Fitting a Minibinder to a Phage Head-Tail Connector Protein

A protein surface that mixes charged, polar and oily groups poses a chemical problem: a binder must cover the oily parts while replacing the water it strips from the rest. Here the surface belongs to a phage head-tail connector protein from Eubacteriales, and the binder has 81 residues. All structures and effects on binding are computed, not measured, and reflect a model's judgment of the interface.

Target: MDNLERLKLRTNEPDEAILEDCLESAKAAIMARRYPFQEWPEELESRYLDLQFRVALAIYNKQGGEFETAHTENGVSRSYGSEGIPQELLLEITPMGKVTN

Starting binder: LSLIFKKDKDSDEIKIFLDGEKIIFPAYPSPYAPEAEADANGYTIIIDFTKKNYYEITLEKDGKIIIVNIPKSKEEVTINN

Predicted complex (target, then binder):
């Protein structure tokens, strides 16, 4: 079962584009911590695919709360940063050293 | 095995020269990055940042494991085995 299908089962979200956005945000958050000195590869390593799902679900659940808050403050836009991701998830990411010759 | 460890006092980077190959690691404090890893010259390299007074470097090649402890007080250490 891929991560989009996993998110569909865990949420009542009818818009797949919202779930795909959460998955891309999770991928970027993982890549930023995995590769502090390197260009990011095109694909996330298989060891981090389950983490991507858990991070995406955390992002989705935080967006729901932040969406409600933002809509009570007419026109206020809030950026969704890595601070919305539980620290225990971030600790699963091992930064990669850069080989330079 | 030739290992040269270099870290300037205020740097966020650790440099390791392993058998002539240069590797740059992040020197993040715990808890956000308790370790870092790389693959170089056939070694799998792991640096554990969690020890109080030293960096613990684990090197694995062909099933053999070498552990090197570098005092955090040192800016340069050379090991030749």
């Amino acid at each position: 079962m891929d991560n989009l299908e996993r998110l569909k089962l865990r949420t009542n979200e009818p818009d797949e584009a919202i779930l795909e956005d959460c998955l891309e945000s999770a991928k970027a958050a993982i890549m930023a911590r995995r590769y502090p000195f390197q260009e990011w590869p095109e694909e996330l390593e298989s060891r981090y695919l389950d983490l991507q799902f858990r991070v995406a679900l955390a992002i989705y659940n935080k967006q729901g709360g932040e969406f409600e808050t933002a809509h009570t403050e007419n026109g206020v836009s809030r950026s969704y940063g890595s601070e919305g991701i539980p620290q225990e998830l971030l600790l699963e990411i091992t930064p990669m050293g850069k080989v330079t010759n | 095995l030739s290992l040269i460890f270099k870290k300037d006092k205020d740097s966020d980077e650790i440099k390791i020269f392993l058998d002539g190959e240069k590797i740059i690691f992040p020197a993040y404090p715990s808890p956000y990055a308790p370790e870092a890893e790389a693959d170089a010259n056939g070694y799998t390299i792991i640096i554990d940042f969690t020890k109080k007074n030293y960096y613990e470097i684990t090197l694995e090649k062909d099933g053999k494991i070498i552990i090197v402890n570098i005092p955090k007080s040192k800016e340069e250490v050379t090991i030749n085995n």

The starting design has no reliable predicted pose. Each trial makes substitutions in the binder and is compared with the running best.

Trial 1 makes E35->M and E37->F, and ranks lower. Two acids on the binder's fourth strand become hydrophobic, but neither version docks convincingly, so contacts cannot explain the difference.

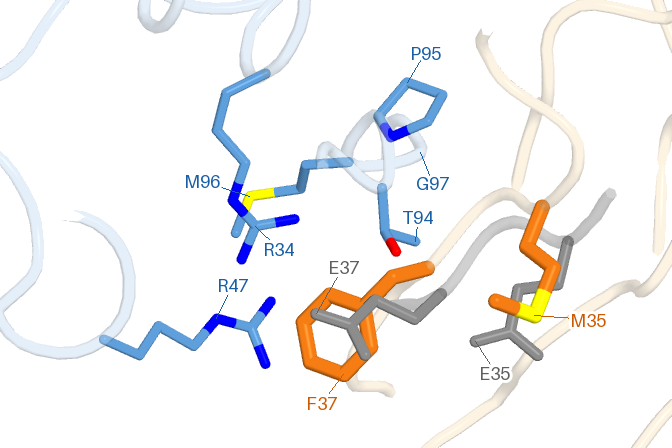
E37->F and E35->M near target R34, R47 and T94 to G97, with old side chains gray, new ones orange and target residues blue. Throughout, dashed lines are the polar contacts of just the one model drawn; the text follows the consensus of the predictions, so the two can differ.

Trial 2, E21->K with K22->T, comes out far ahead in the prediction and becomes the running best. A defined pose appears, with the binder's third strand alongside the target's C-terminal strand. K21 rests against target V99, and T22 hydrogen-bonds to target T100, backbone to backbone. Threonine suits strands and lysine has a long nonpolar stem, so either could contribute.

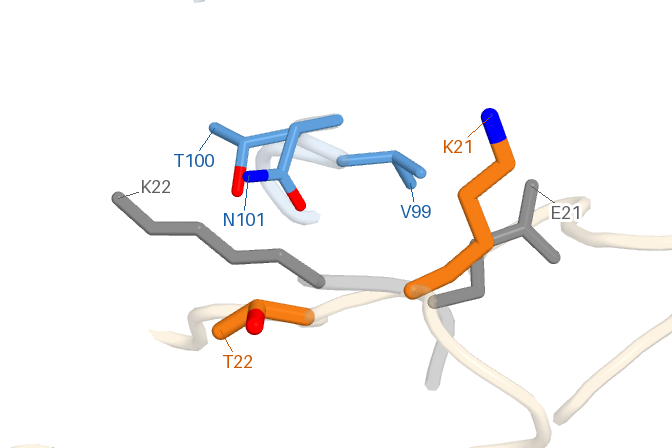
E21->K and K22->T beside target V99, T100 and N101.

In trial 3, I24->V and E37->V are strongly disfavored by the calculation, and the pose is lost. Binder I24 had paired with the backbone of target K98. E37 had formed salt bridges with target R34 and R47, packed on T94 and M96, and bonded to the backbone of P95 and G97. Valine cannot pair with arginine's charge, the likelier cause.

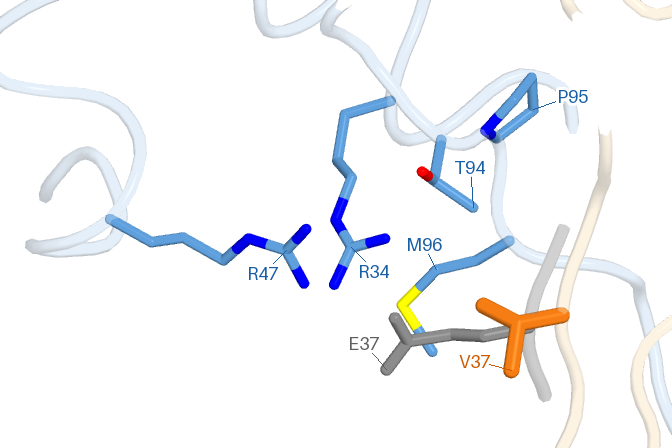
E37->V near target R34, R47, T94, P95 and M96.

Trial 4 combines I23->L with Y32->H and ranks far lower, with no dependable pose. Binder I23 had only grazed target K98 and V99, and loop residue Y32 had grazed R33 and L91. Such light contacts do not explain the loss.

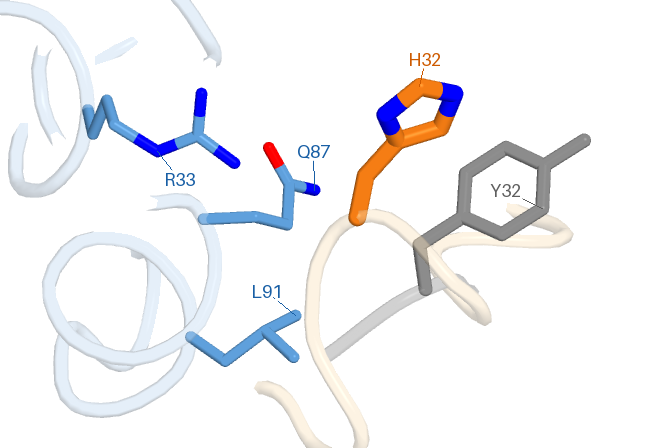
Y32->H near target R33, Q87 and L91.

With F25->Q and A40->S in trial 5, computed binding drops sharply and the pose dissolves. Binder F25 had covered target G97, and A40 had brushed V99. Both replacements are more polar, which may suit these nonpolar contacts poorly.

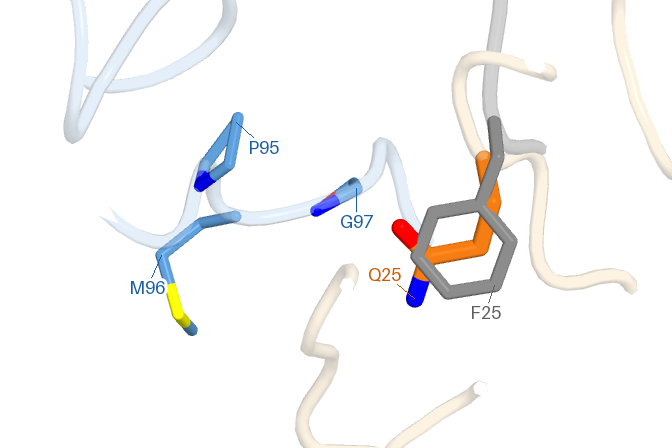
F25->Q, laid onto the earlier design's pose, near target P95, M96 and G97.

Trial 6 introduces A33->D and E35->R and comes out behind in the prediction. Binder D33 keeps alanine's contact with target P95 and adds a salt bridge to R33. R35 keeps glutamate's packing and hydrogen bond with target T94 and also bonds to the L91 backbone. The added bonds may not repay the cost of taking charged groups out of water.

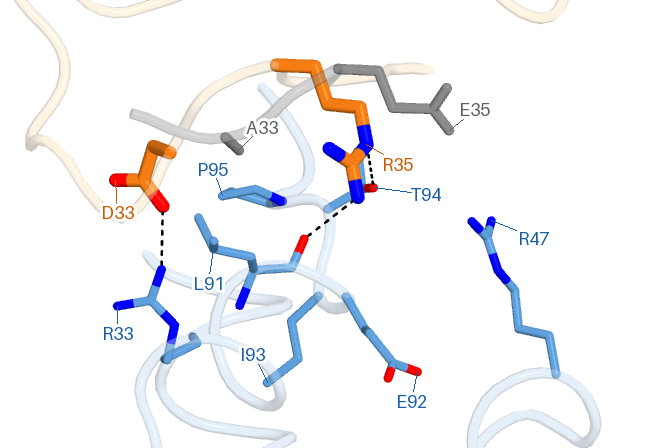
E35->R and A33->D near target R33, R47 and L91 to P95.

Trial 7's T22->K and I23->K are predicted to be very harmful, and no trustworthy pose remains. Binder T22 had paired with target T100, while I23 lay lightly against K98 and V99. Replacing beta-branched residues with lysines may unsettle the pairing strand.

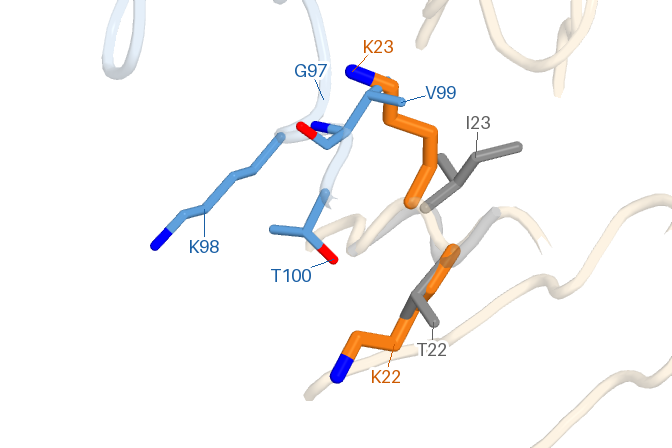
T22->K and I23->K, laid onto the earlier design's pose, beside target G97 to T100.

Trial 8, E35->Y with E37->D, is favored by the calculation and becomes the running best. Binder Y35 gives up the hydrogen bond to target T94 and only skims T94 and P95. D37 retains the salt bridges and backbone bonds but no longer packs on M96. Binder I23 and A40 now settle against target V99. The shorter acid may let the strands sit closer, although its effect cannot be separated from the tyrosine's.

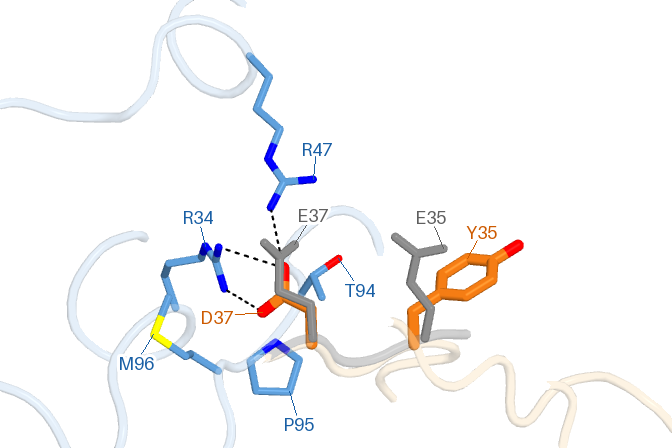
E37->D and E35->Y near target R34, R47, T94, P95 and M96.

In trial 9, K21->E and D37->E rank much lower. Binder K21 had packed on target V99 and hydrogen-bonded to N101, whereas E21 merely brushes V99 and T100. E37 keeps the salt bridges and regains M96, so the visible loss is at position 21.

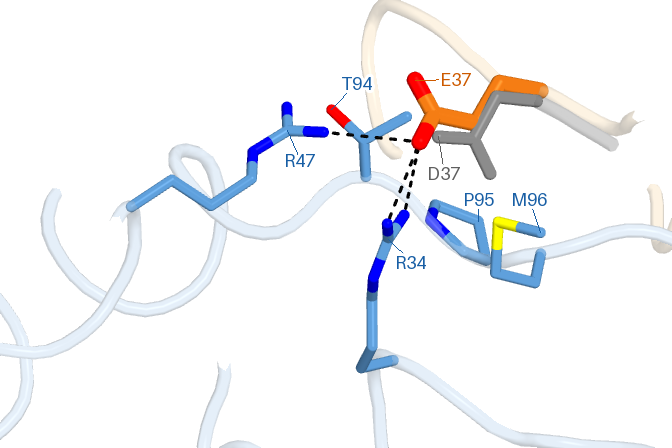
D37->E near target R34, R47, T94, P95 and M96.

Trial 10 makes A36->K and A40->Y, and computed binding falls steeply as the pose disappears. Binder A36 had just reached target T94 and P95, and A40 had packed on V99. One or both sites may lack room for so large a side chain.

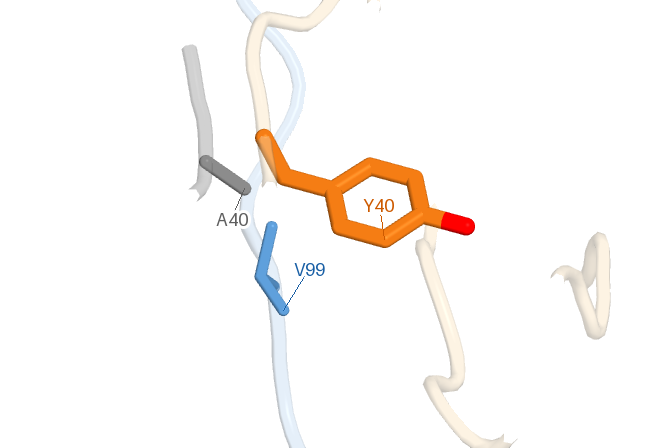
A40->Y beside target V99.

G20->L and F25->L, in trial 11, come out far behind in the prediction. Binder L20 grazes target N101 as glycine did, and L25 still covers G97. Binder P26 and P31 gain contacts with target P95 and Q87, while I23 leaves V99. The loop may need glycine's flexibility, or a flat ring may cover G97 better.

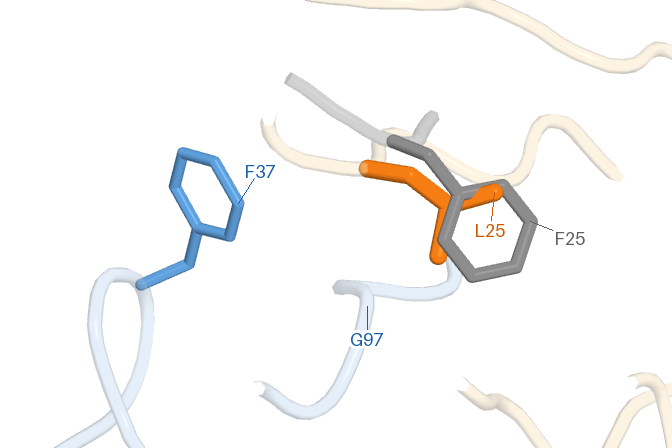
F25->L near target F37 and G97.

Trial 12 pairs K21->E with A36->S and is heavily disfavored by the calculation. Binder S36 gains a hydrogen bond to the backbone of target P95, but E21 again loses the V99 packing and the N101 bond. The shared result with trial 9 points toward lysine, perhaps because N101 ends the target chain and carries a carboxylate that would repel glutamate.

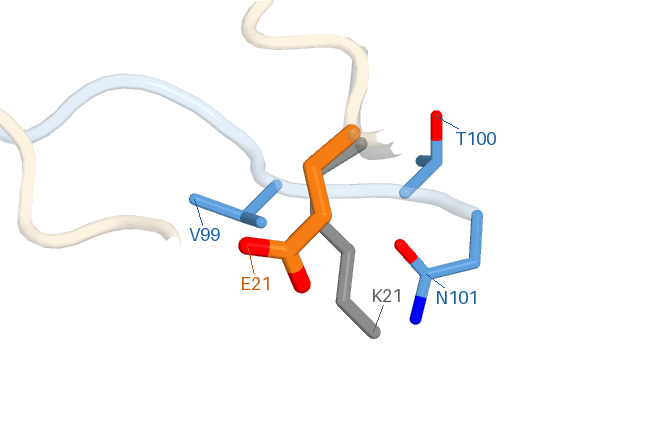
K21->E beside target V99, T100 and N101.

For trial 13, A33->D and D37->N rank far lower, without a credible pose. Binder A33 had packed on target P95, and D37 had engaged R34 and R47. Asparagine has nearly aspartate's shape but no charge. Since D33 kept a pose in trial 6, the missing charge is the stronger suspect.

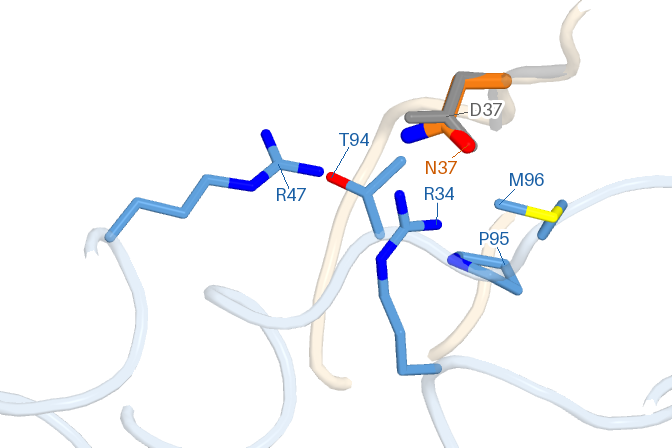
D37->N, laid onto the earlier design's pose, near target R34, R47, T94, P95 and M96.

Trial 14's I24->L and P34->A are predicted to be harmful. Binder L24 preserves the backbone bond to target K98, but A34 hardly reaches L91, where proline had packed. New contacts by binder P26, Y32 and A38 apparently do not compensate. Proline's bulk or rigidity may matter, as may isoleucine's preference for strands.

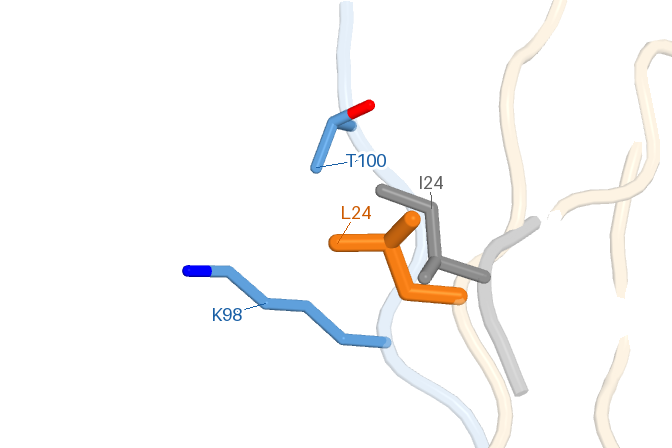
I24->L beside target K98 and T100.

In trial 15, P31->K and A36->V leave computed binding essentially unchanged, and the running best stays. Binder K31 loses proline's contact with target L90 and finds no lasting partner, while V36 packs more firmly on P95. The effects may cancel, or both may be small.

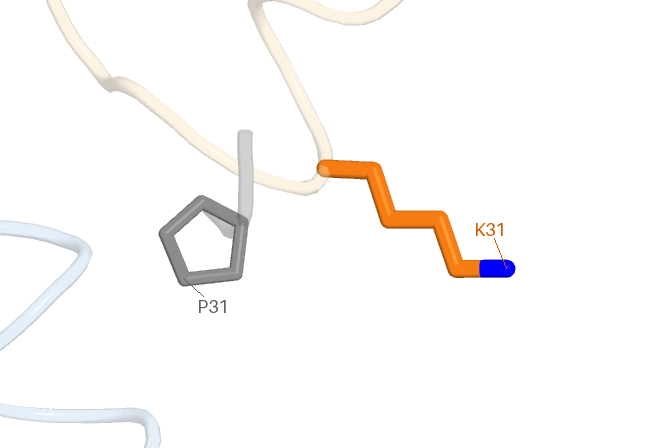
P31->K, with the old binder laid onto the new pose and no target residue close enough to draw.

Trial 16, T22->K with D37->E, ranks lower. Binder K22 keeps the backbone bond to target T100, and E37 keeps the salt bridges while reaching M96. Other contacts form, including binder E13 with target F37, but K21 loses its bond to N101, suggesting a small shift along the strand. That K22 holds a pose here hints that I23->K was the more disruptive substitution in trial 7.

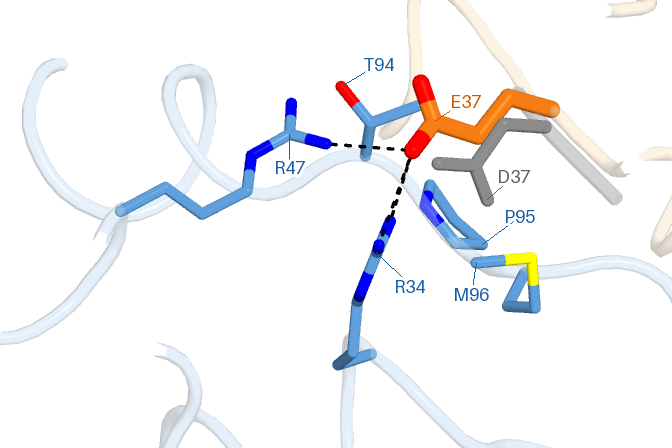
D37->E near target R34, R47, T94, P95 and M96.

Trial 17's D39->Y and A40->T are predicted to be helpful and are carried forward. Binder D39 had scarcely met target V99, whereas Y39 packs on M96. T40 maintains the contact with V99, though I23 loses its own. An aromatic ring suits methionine's flexible, sulfur-bearing side chain, and threonine suits a strand, so both may contribute.

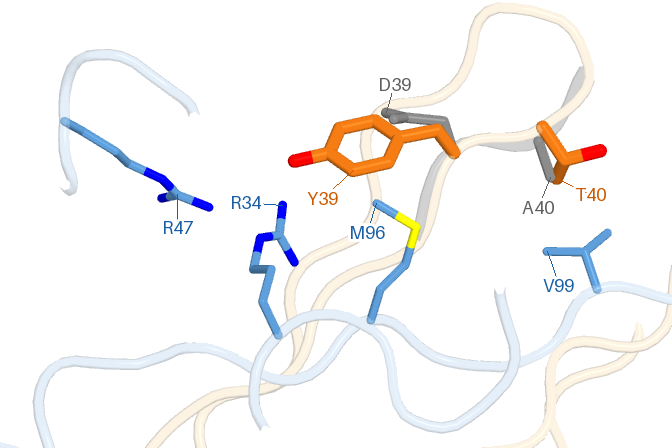
D39->Y and A40->T near target R34, R47, M96 and V99.

Trial 18 makes Y32->F and D37->K, and computed binding plunges, with no stable pose. Binder Y32 had only skimmed target L91. D37 had paired with target R34 and R47, and a lysine there would probably be repelled by them.

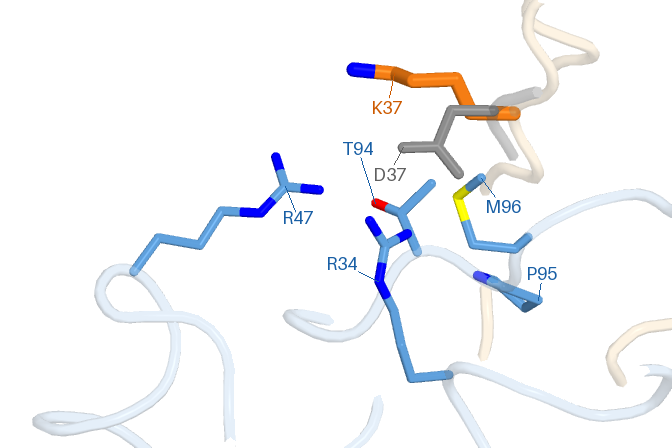
D37->K near target R34, R47, T94, P95 and M96.

The best design overall is that of trial 17, which carries E21->K, K22->T, E35->Y, E37->D, D39->Y and A40->T. It ranks far above the start and has a confidently predicted interface.

Final binder: LSLIFKKDKDSDEIKIFLDGKTIIFPAYPSPYAPYADAYTNGYTIIIDFTKKNYYEITLEKDGKIIIVNIPKSKEEVTINN

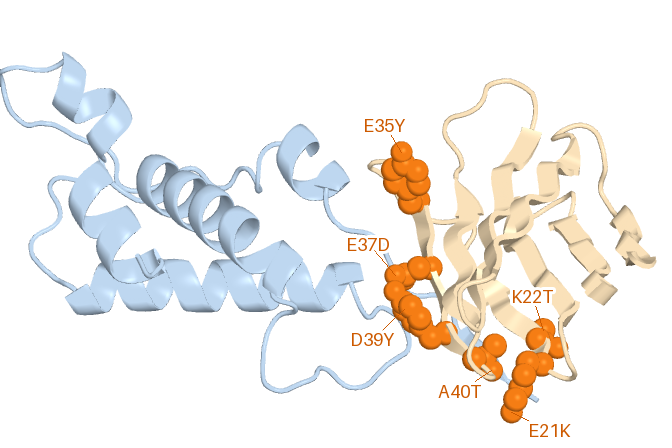
The final complex, with the target pale blue, the binder pale orange and side chains that differ from the start as orange spheres.

The predictions favor a binder that grips the target's C-terminal stretch by its backbone: binder T22 pairs with target T100, I24 with K98, and D37 with P95 and G97. They favor an acid at binder position 37, facing target R34 and R47, with aspartate in the highest-ranked designs, and lysine at 21, reaching V99 and N101. Around these, they favor nonpolar cover from binder F25 over target G97, Y39 against M96, a compact residue at 40 against V99, and loop residues A33 and P34 against P95 and L91.

Because substitutions came in pairs, each preference is an inference. The predictions argue against a neutral or positive residue at binder position 37, glutamate at 21, lysine at 23, loss of the ring at 25 and a bulky side chain at 40. They also give no automatic reward for an extra salt bridge or hydrogen bond.